# A minibinder against an Escherichia coli EAL domain-containing protein

The starting design was a 93-residue minibinder that laid its second and third helices against an EAL domain-containing protein from Escherichia coli. All structures and binding effects described here were predicted by computer rather than measured.

Target sequence: MKHEFISTDRLSLALSNGEFEPYIQPIVSASDLRLLGVELLVRWHIPTGEIIPPAYFINHADSAGLLSPLTVKILNRTVDRLSEIKAMLPCDFRMAVNVTP

Starting design: MSKEELKARLRELRAETDALKREIDELAKSGRGLTPEERKLFENALRSLERIFEEAEEIEAEGKDLSEEEIQDFINFATFYIQVIKQALELLQ

Predicted complex (target, then binder):
């Protein structure tokens, strides 16, 4: 069972502990499945091993004023990991950041 | 796009980077300034952009002609870092 109550203090602690991870999802053309770009998503990795999608925490993070520091931390981690992405990005690729409610 | 159009695009991205540097400086001086994490984000992205532009210039200075594929790779990586900066600037307005 995932955490049923998420407090502002718990979210702040999770942010400080680096419990949020970036996930990169391809954006493909519906007509020909060509890669158009990537969408940057967030997942919360609870220390017990559970992975919590944003629907369970993003509105509360927004209300607590934590969306900016969360987004900045995720962008930093994505930048740090770009060199690990070996696939060529397509010409004129797009990046969408989906960390809003 | 022709190779010359791709090179022109890369020059446009460099000019755009210079404009973004000024926006970051203004943000850093306004309001609360930048947190350490925000500063790290902008510094990392800008350093990567400068390296991309310097590497492209070094290859041409050595007399080598960049292939269209090589220019496209530089454009793609530069575009990524520029989009990171723009997303962060929009967020921190």
């Amino acid at each position: 069972m995932k955490h049923e109550f998420i407090s502002t203090d718990r979210l702040s602690l999770a942010l400080s502990n680096g419990e949020f991870e970036p996930y990169i999802q391809p954006i493909v053309s519906a007509s020909d499945l060509r890669l158009l770009g990537v969408e940057l998503l967030v997942r919360w990795h609870i220390p017990t091993g559970e992975i919590i999608p944003p629907a369970y925490f993003i509105n509360h993070a927004d209300s607590a004023g934590l969306l900016s520091p969360l987004t900045v931390k995720i962008l930093n981690r994505t930048v740090d990991r770009l060199s690990e992405i070996k696939a060529m990005l397509p010409c004129d690729f797009r990046m969408a950041v989906n960390v809003t409610p | 796009m022709s190779k010359e159009e791709l090179k022109a695009r890369l020059r446009e991205l460099r000019a755009e980077t210079d404009a973004l540097k000024r926006e970051i400086d203004e943000l850093a001086k306004s309001g609360r300034g930048l947190t350490p994490e925000e500063r790290k984000l902008f510094e990392n992205a800008l350093r990567s952009l400068e390296r991309i532009f310097e590497e492209a210039e070094e290859i041409e200075a050595e007399g080598k002609d960049l292939s269209e594929e090589e220019i496209q790779d530089f454009i793609n990586f530069a575009t990524f870092y520029i989009q990171v900066i723009k997303q962060a600037l929009e967020l921190l307005q």

From binder helix 2, Glu37, Glu38 and Leu41 gathered around target Val72, while Lys40 rested against target Asn76 and formed a salt bridge with target Asp80. Helix 3 offered a largely hydrophobic face. Its Phe80, Tyr81 and Val84 covered a patch formed by target Leu75, Thr78, Val79, Leu82 and Met95, and its Leu91 lay against target Ser68 and Thr71.

## Helix 2 and the hydrophobic face of helix 3

With p.Glu37Asp/p.Lys40Arg/p.Val84Ile, the modelled interaction got stronger. Binder Asp37 made a salt bridge with target Lys73, which the glutamate had only leaned against. Arg40 kept the bridge to target Asp80 and added a hydrogen bond to target Asn76, and Ile84 extended the valine's reach to target Met95. Any of these could have helped, and all were carried into the working design.

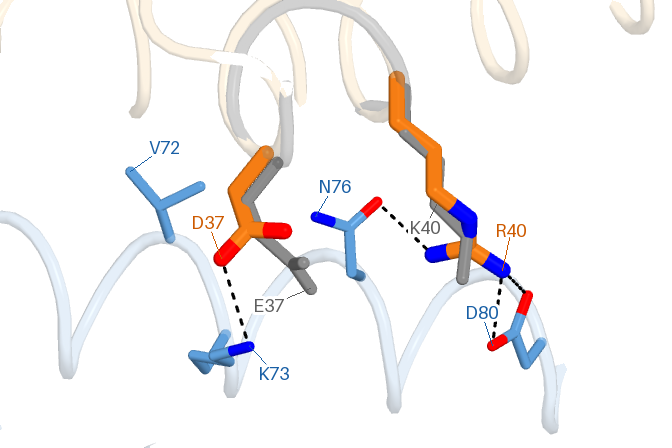
p.Glu37Asp and p.Lys40Arg beside target Val72, Lys73, Asn76 and Asp80, with old side chains gray, new ones orange and target residues blue. Each close-up shows one of several predicted models, with close polar atoms joined by dashes; the text follows the consensus of the predictions, so the two can differ.

The variant p.Glu38Lys/p.Phe80Gln/p.Gln83Asn was a far poorer predicted binder and could not be placed reliably on the target. Binder Glu38 had touched target Val72, Gln83 had touched target Met95, and Phe80 had spanned target Thr78, Leu82, Phe93 and Met95. Removing a ring from such oily surroundings was a plausible cause, though the charge reversal or the shorter amide could also have mattered.

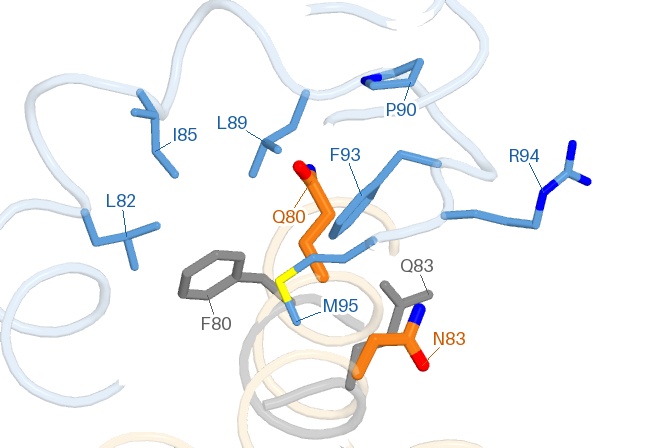
p.Phe80Gln and p.Gln83Asn near target Leu82, Phe93 and Met95, with the variant laid onto the earlier design's pose.

The single substitution p.Ala88Phe also came out far behind in the prediction. Binder Ala88 had only grazed target Leu75, and no dependable binding arrangement emerged with phenylalanine there. The space beside the alanine was probably too small for a ring.

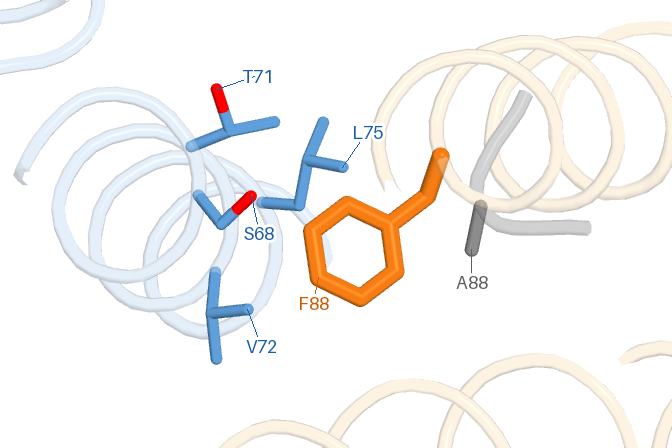
p.Ala88Phe with target Ser68, Thr71, Val72 and Leu75.

## The edges of the interface

p.Phe77Gln was computed to be favorable and joined the working design. Binder Phe77 had contacted target Leu82 and Lys86, whereas glutamine retained only the lysine, a charged neighbor that may suit an amide better than a ring. Elsewhere, binder Ile75 reached target Cys91, Phe80 reached target Val79 and Ile84 reached target Thr78, although Arg40 lost its hydrogen bond and salt bridge. Removing the ring may have let helix 3 settle more closely.

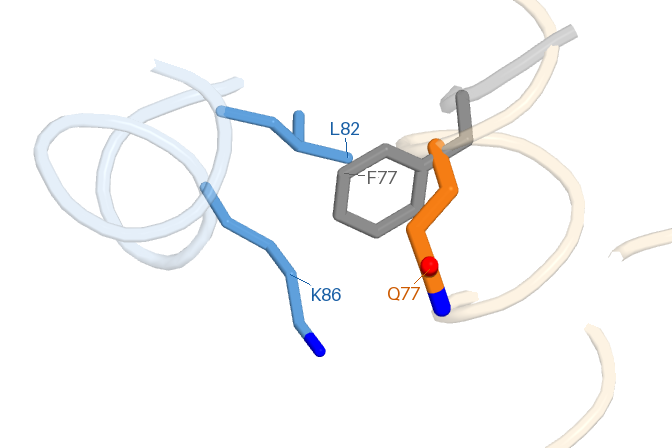
p.Phe77Gln with target Leu82 and Lys86.

The modelled interaction became much weaker with p.Glu38Pro. Binder Glu38 had rested on target Val72, but the variant's position on the target was too uncertain to assign contacts. Proline lacks a backbone amide hydrogen and restricts the chain, so it may have distorted helix 2.

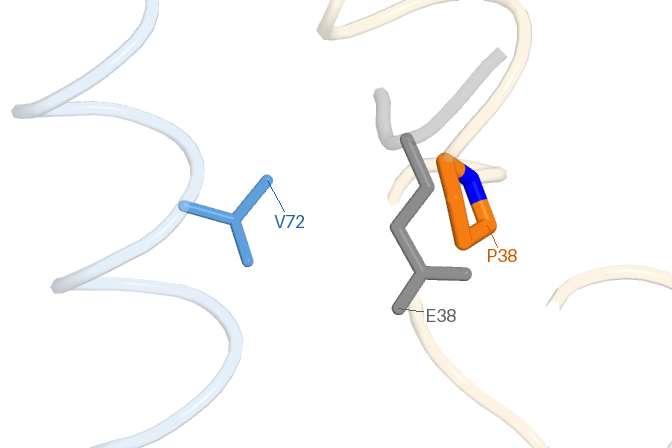
p.Glu38Pro with target Val72.

Predicted binding was essentially unchanged by p.Leu91Glu, which was not kept. Like the leucine, binder Glu91 lay against target Ser68 and Thr71, and it added hydrogen bonds to the serine's side chain and backbone. Meanwhile, binder Asn76 lost its bond to the backbone of target Cys91. The hydroxyl-bearing surface under position 91 seemed to accept either polar or nonpolar company.

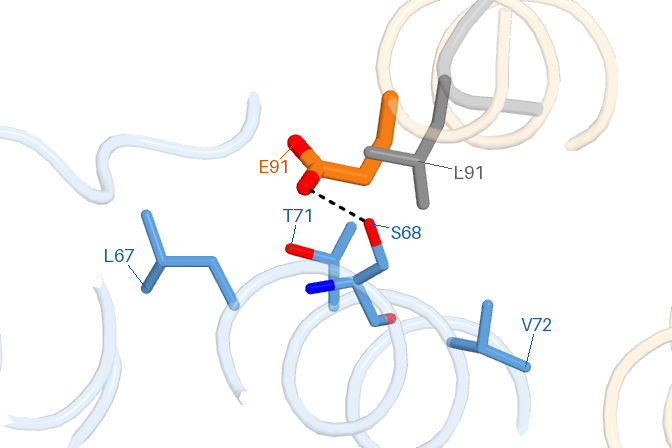
p.Leu91Glu with target Leu67, Ser68, Thr71 and Val72.

Combining p.Phe80Leu/p.Gln83Arg/p.Leu91Phe was computed to be strongly unfavorable. Each new side chain touched less of the target: Leu80 gave up target Thr78 and Val79, Arg83 lost target Phe93 and the hydrogen bond to the target Met95 backbone, and Phe91 lost target Ser68. Binder Arg40 recovered its polar contacts, but that evidently did not compensate. The cost could not be assigned to any one substitution.

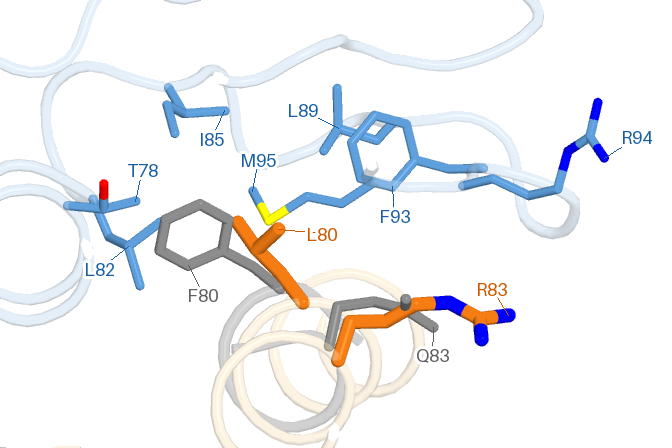
p.Phe80Leu and p.Gln83Arg with target Thr78, Leu82, Phe93 and Met95.

p.Gln77Asn came out about level in the prediction, so glutamine stayed. The shorter amide hydrogen-bonded to target Lys86 instead of simply resting against it, while binder Ile75 left target Cys91 and binder Asn76 lost its bond to the target Leu89 backbone. Either amide appeared to suit position 77.

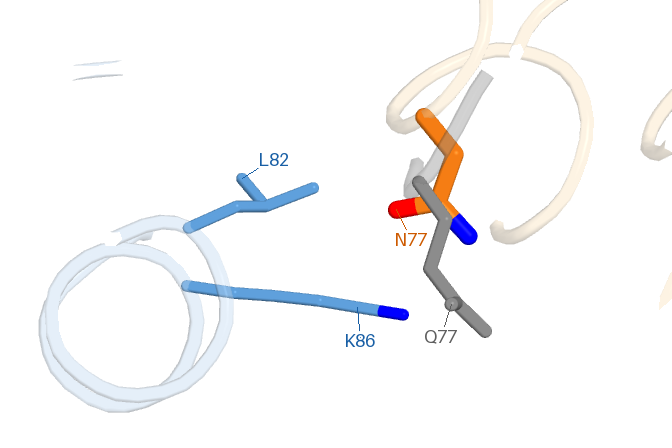
p.Gln77Asn with target Leu82 and Lys86.

A far poorer predicted binder resulted from p.Asp37Lys/p.Asn76Ser/p.Thr79Ile. Binder Lys37 put a positive charge close to target Lys73, where aspartate had formed a salt bridge. Binder Ser76 still bonded to the backbone of the target's loop, now at Leu89 and Pro90 rather than Leu89 and Cys91, and Ile79 added target Cys91 to the threonine's contact with target Phe93. Charge repulsion was the likeliest explanation, although this variant did not isolate it.

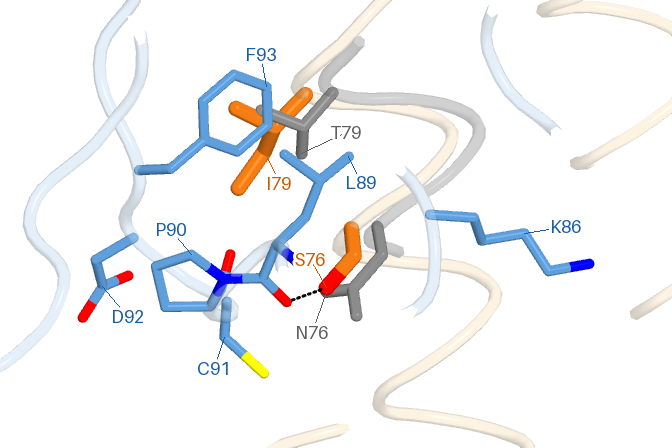
p.Asn76Ser and p.Thr79Ile beside target Leu89, Pro90, Cys91 and Phe93.

## The central patch and its flanks

p.Tyr81Trp weakened the modelled interaction. Binder Tyr81 had rested on target Leu82, and tryptophan lay on target Val79 instead. Its neighbor Phe80 lost target Thr78, Val79 and Met95, even as Arg40 regained its polar contacts. The larger ring seemed to fit at the phenylalanine's expense.

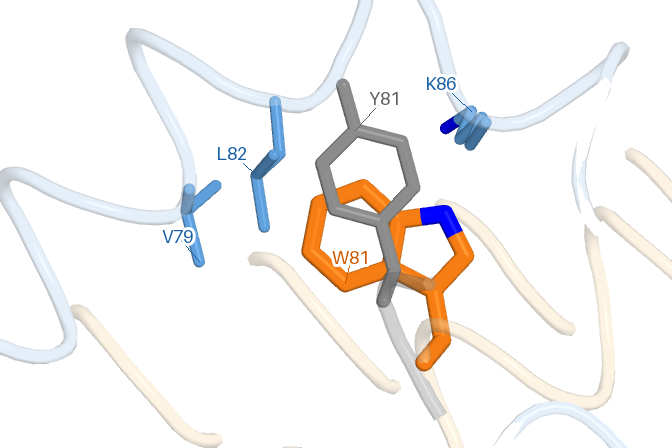
p.Tyr81Trp with target Val79, Leu82 and Lys86.

The variant p.Leu41Arg/p.Gln72Phe/p.Thr79Trp fell far behind in the prediction, and the binder took up a different position. Arg41 met target Ala87 and Met88, whereas leucine had covered target Leu75 and Asn76. Binder residues 72 and 79 left target Cys91 and Phe93, with Phe72 just brushing target Gln25 and Trp79 lying on target Pro26 and Val28. The added bulk, or a charge in the leucine's place, may have been incompatible with the original fit.

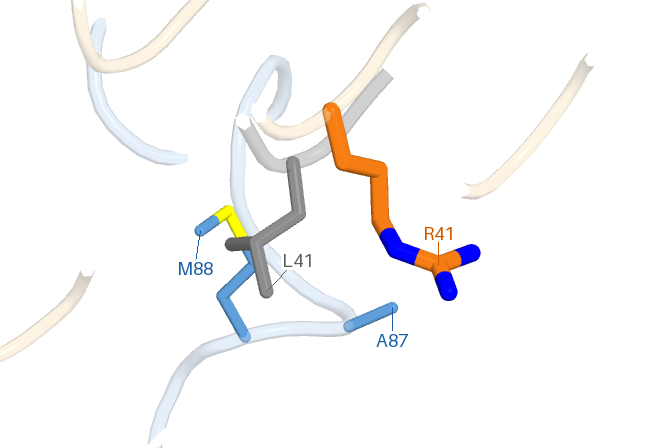
p.Leu41Arg near target Ala87 and Met88, with the old binder laid onto the new pose.

p.Gln87Ser made little difference to predicted binding and was not adopted. Binder Gln87 had touched target Leu75 and Val97 and hydrogen-bonded to the target Met95 backbone, while serine kept only the valine. Binder Phe80 also lost target Met95, and binder Asn76 its bond to target Cys91. The contacts did not explain why these losses cost so little.

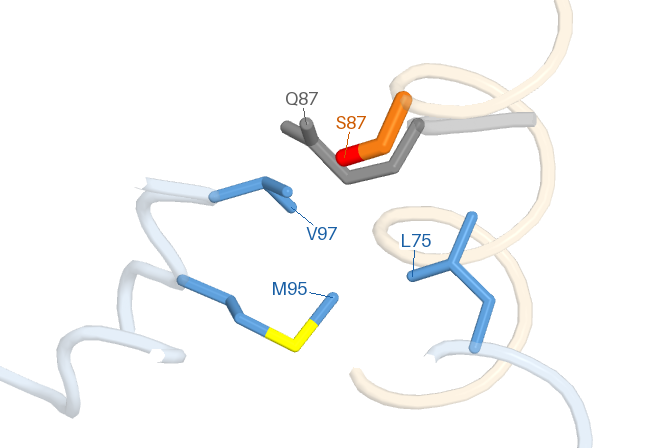
p.Gln87Ser with target Leu75, Met95 and Val97.

On its own, p.Asp37Ser was computed to be very unfavorable. The backbone hydrogen bond between binder residue 37 and target Asn76 survived, but the short, neutral serine lost both the salt bridge and the close contact with target Lys73. Binder Ile75 also left target Cys91. Together with the earlier lysine variant, this suggested that position 37 needed a negative charge.

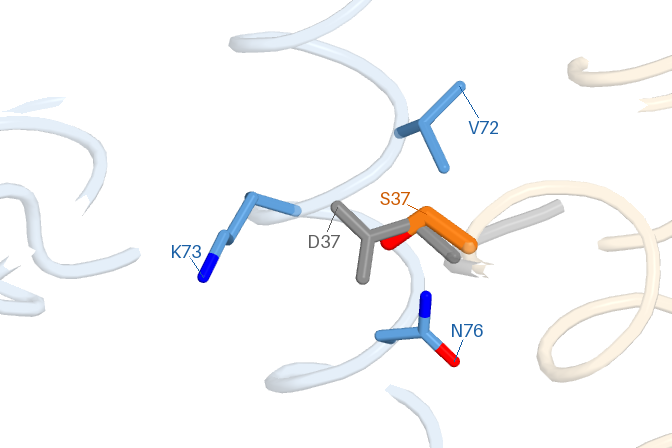
p.Asp37Ser with target Val72, Lys73 and Asn76.

The reversion p.Ile84Val left the modelled interaction about as strong as before, and isoleucine was retained. Valine still reached target Val79 and Met95, though not Thr78, and binder Ile75 again lost target Cys91. Either branched hydrophobic side chain appeared adequate, which hinted that the first variant's gain had owed more to helix 2.

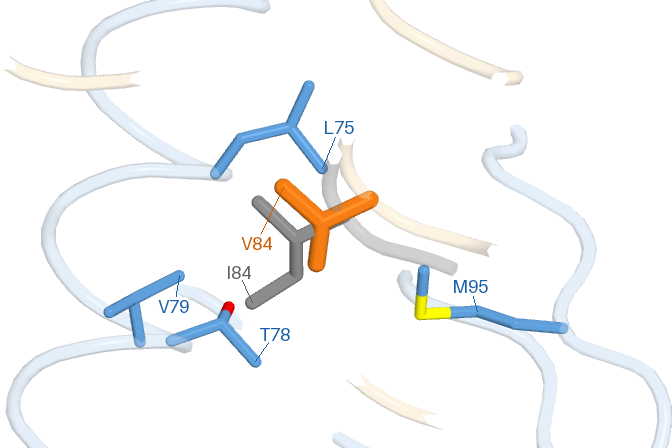
p.Ile84Val with target Leu75, Thr78, Val79 and Met95.

p.Asp73Asn/p.Gln77Phe/p.Leu91Gln produced a poorer predicted binder. Residue 73 remained marginal, skimming target Cys91 instead of Lys86. The restored Phe77 spread across target Leu82, Lys86 and Leu89, and Gln91 added target Leu67 and hydrogen bonds to target Ser68. However, binder Asn76 and Gln87 lost their bonds to the target backbone at Leu89 and Met95, respectively. The result agreed with the earlier preference for an amide at position 77, though the other substitutions may have contributed.

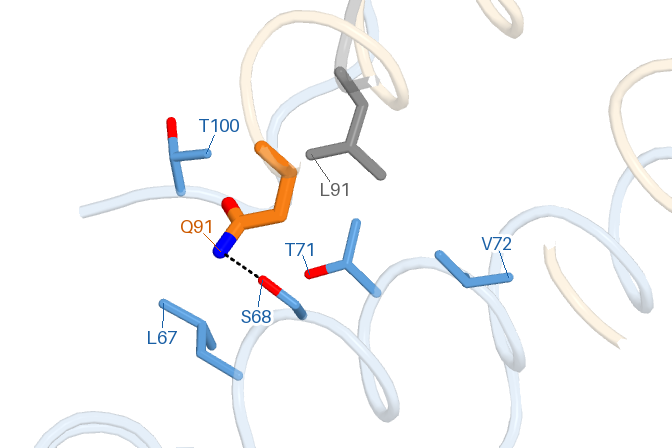
p.Leu91Gln with target Leu67, Ser68, Thr71 and Val72.

With p.Ala45Leu, the design came out far behind in the prediction. Binder Ala45 had made no consistent contact, and leucine reached target Val79. At the same time, binder Phe80 lost target Thr78 and Val79 and picked up target Lys86. The leucine probably crowded the phenylalanine off its patch, as tryptophan at position 81 had seemed to do.

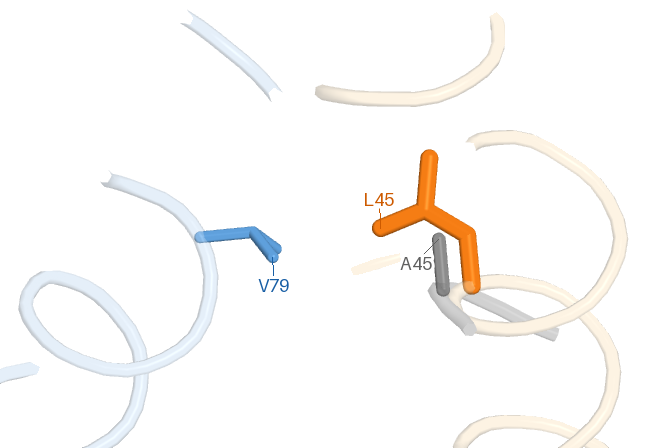
p.Ala45Leu with target Val79.

## The surfaces around target Met95 and Leu75

p.Gln83Lys gave a better predicted binder and became part of the working design. Lysine kept the glutamine's contacts with target Phe93 and Met95 but dropped the hydrogen bond to the Met95 backbone. Binder Ile75 and Asn76 also lost target Cys91, and Phe80 lost target Phe93. Lysine can lay its hydrocarbon stem on a nonpolar surface while keeping its charge in water, but the contacts alone did not account for the gain.

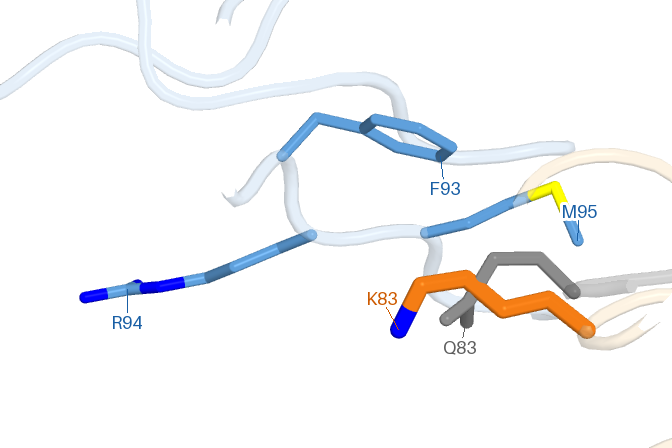
p.Gln83Lys with target Phe93, Arg94 and Met95.

The modelled interaction weakened sharply with p.Lys83Met. Methionine held on to target Met95 but not Phe93. Nearby, binder Thr79 lost target Phe93, Gln72 lost target Cys91, and binder Asn76 moved its hydrogen bond from the target Leu89 backbone to that of Cys91. Since both glutamine and lysine had fared better, a polar tip may have helped to orient this side chain.

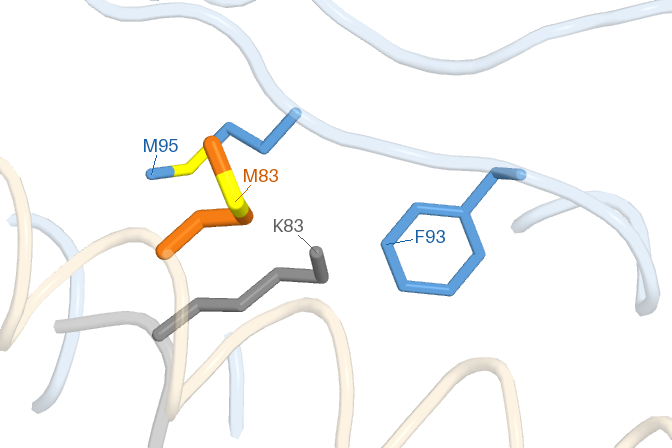
p.Lys83Met with target Phe93 and Met95.

p.Leu41Trp was computed to be highly unfavorable. Tryptophan still covered target Leu75 and Asn76, and hydrogen-bonded to the latter in place of leucine's backbone bond. New contacts appeared elsewhere, including a hydrogen bond from binder Glu38 to target Ser68. However, binder Asp37 lost its salt bridge with target Lys73 and its backbone bond to target Asn76, suggesting that the large ring had pushed helix 2 out of place.

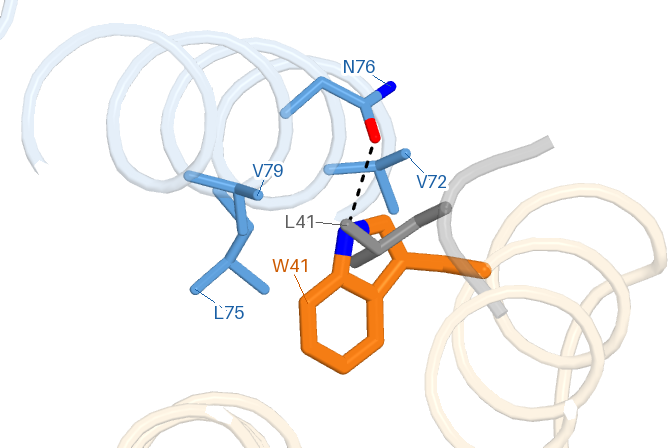
p.Leu41Trp with target Val72, Leu75, Asn76 and Val79.

## The complete interface

The best design carried p.Glu37Asp/p.Lys40Arg/p.Phe77Gln/p.Gln83Lys/p.Val84Ile. It was a far better predicted binder than the starting design, and its interface was modelled with confidence.

Final design: MSKEELKARLRELRAETDALKREIDELAKSGRGLTPDERRLFENALRSLERIFEEAEEIEAEGKDLSEEEIQDFINQATFYIKIIKQALELLQ

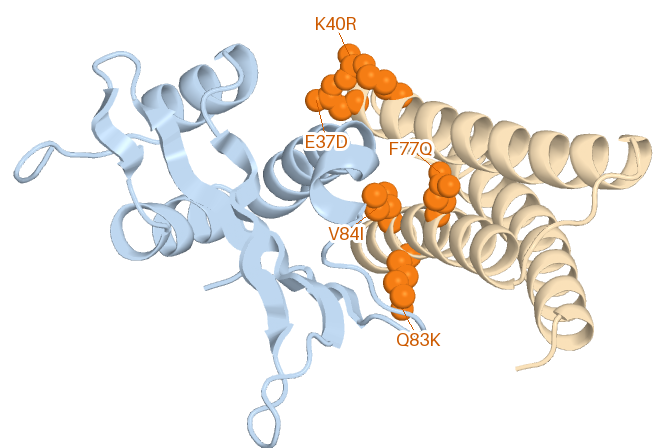
The whole final complex, with the target pale blue, the binder pale orange and the side chains that differ from the start as orange spheres.

The predictions favored a hydrophobic center built around binder Phe80, which finally contacted target Thr78, Val79, Leu82, Ile85, Leu89 and Met95. Every variant that replaced it fell far behind, although none changed it alone. Around it, they favored tyrosine over tryptophan at position 81, isoleucine or valine at 84, and leucine at 41 against target Leu75 and Asn76.

At the rim, the predictions favored an acid at binder position 37 facing target Lys73, an amide at 77, and lysine at 83 across target Phe93 and Met95. In the final model, binder Asn76 hydrogen-bonded to the target's loop backbone and Asp73 paired with target Lys86, but neither was tested alone. Arg40 no longer had a target contact, and positions 87 and 91 tolerated serine and glutamate, respectively.

The changes to avoid, according to the predictions, were added bulk at binder positions 41, 45, 81 and 88, proline at 38, methionine at 83 and removal of the negative charge at 37. A new contact tended to be a poor trade when it came with Phe80 slipping from the central patch or Asp37 parting from target Lys73.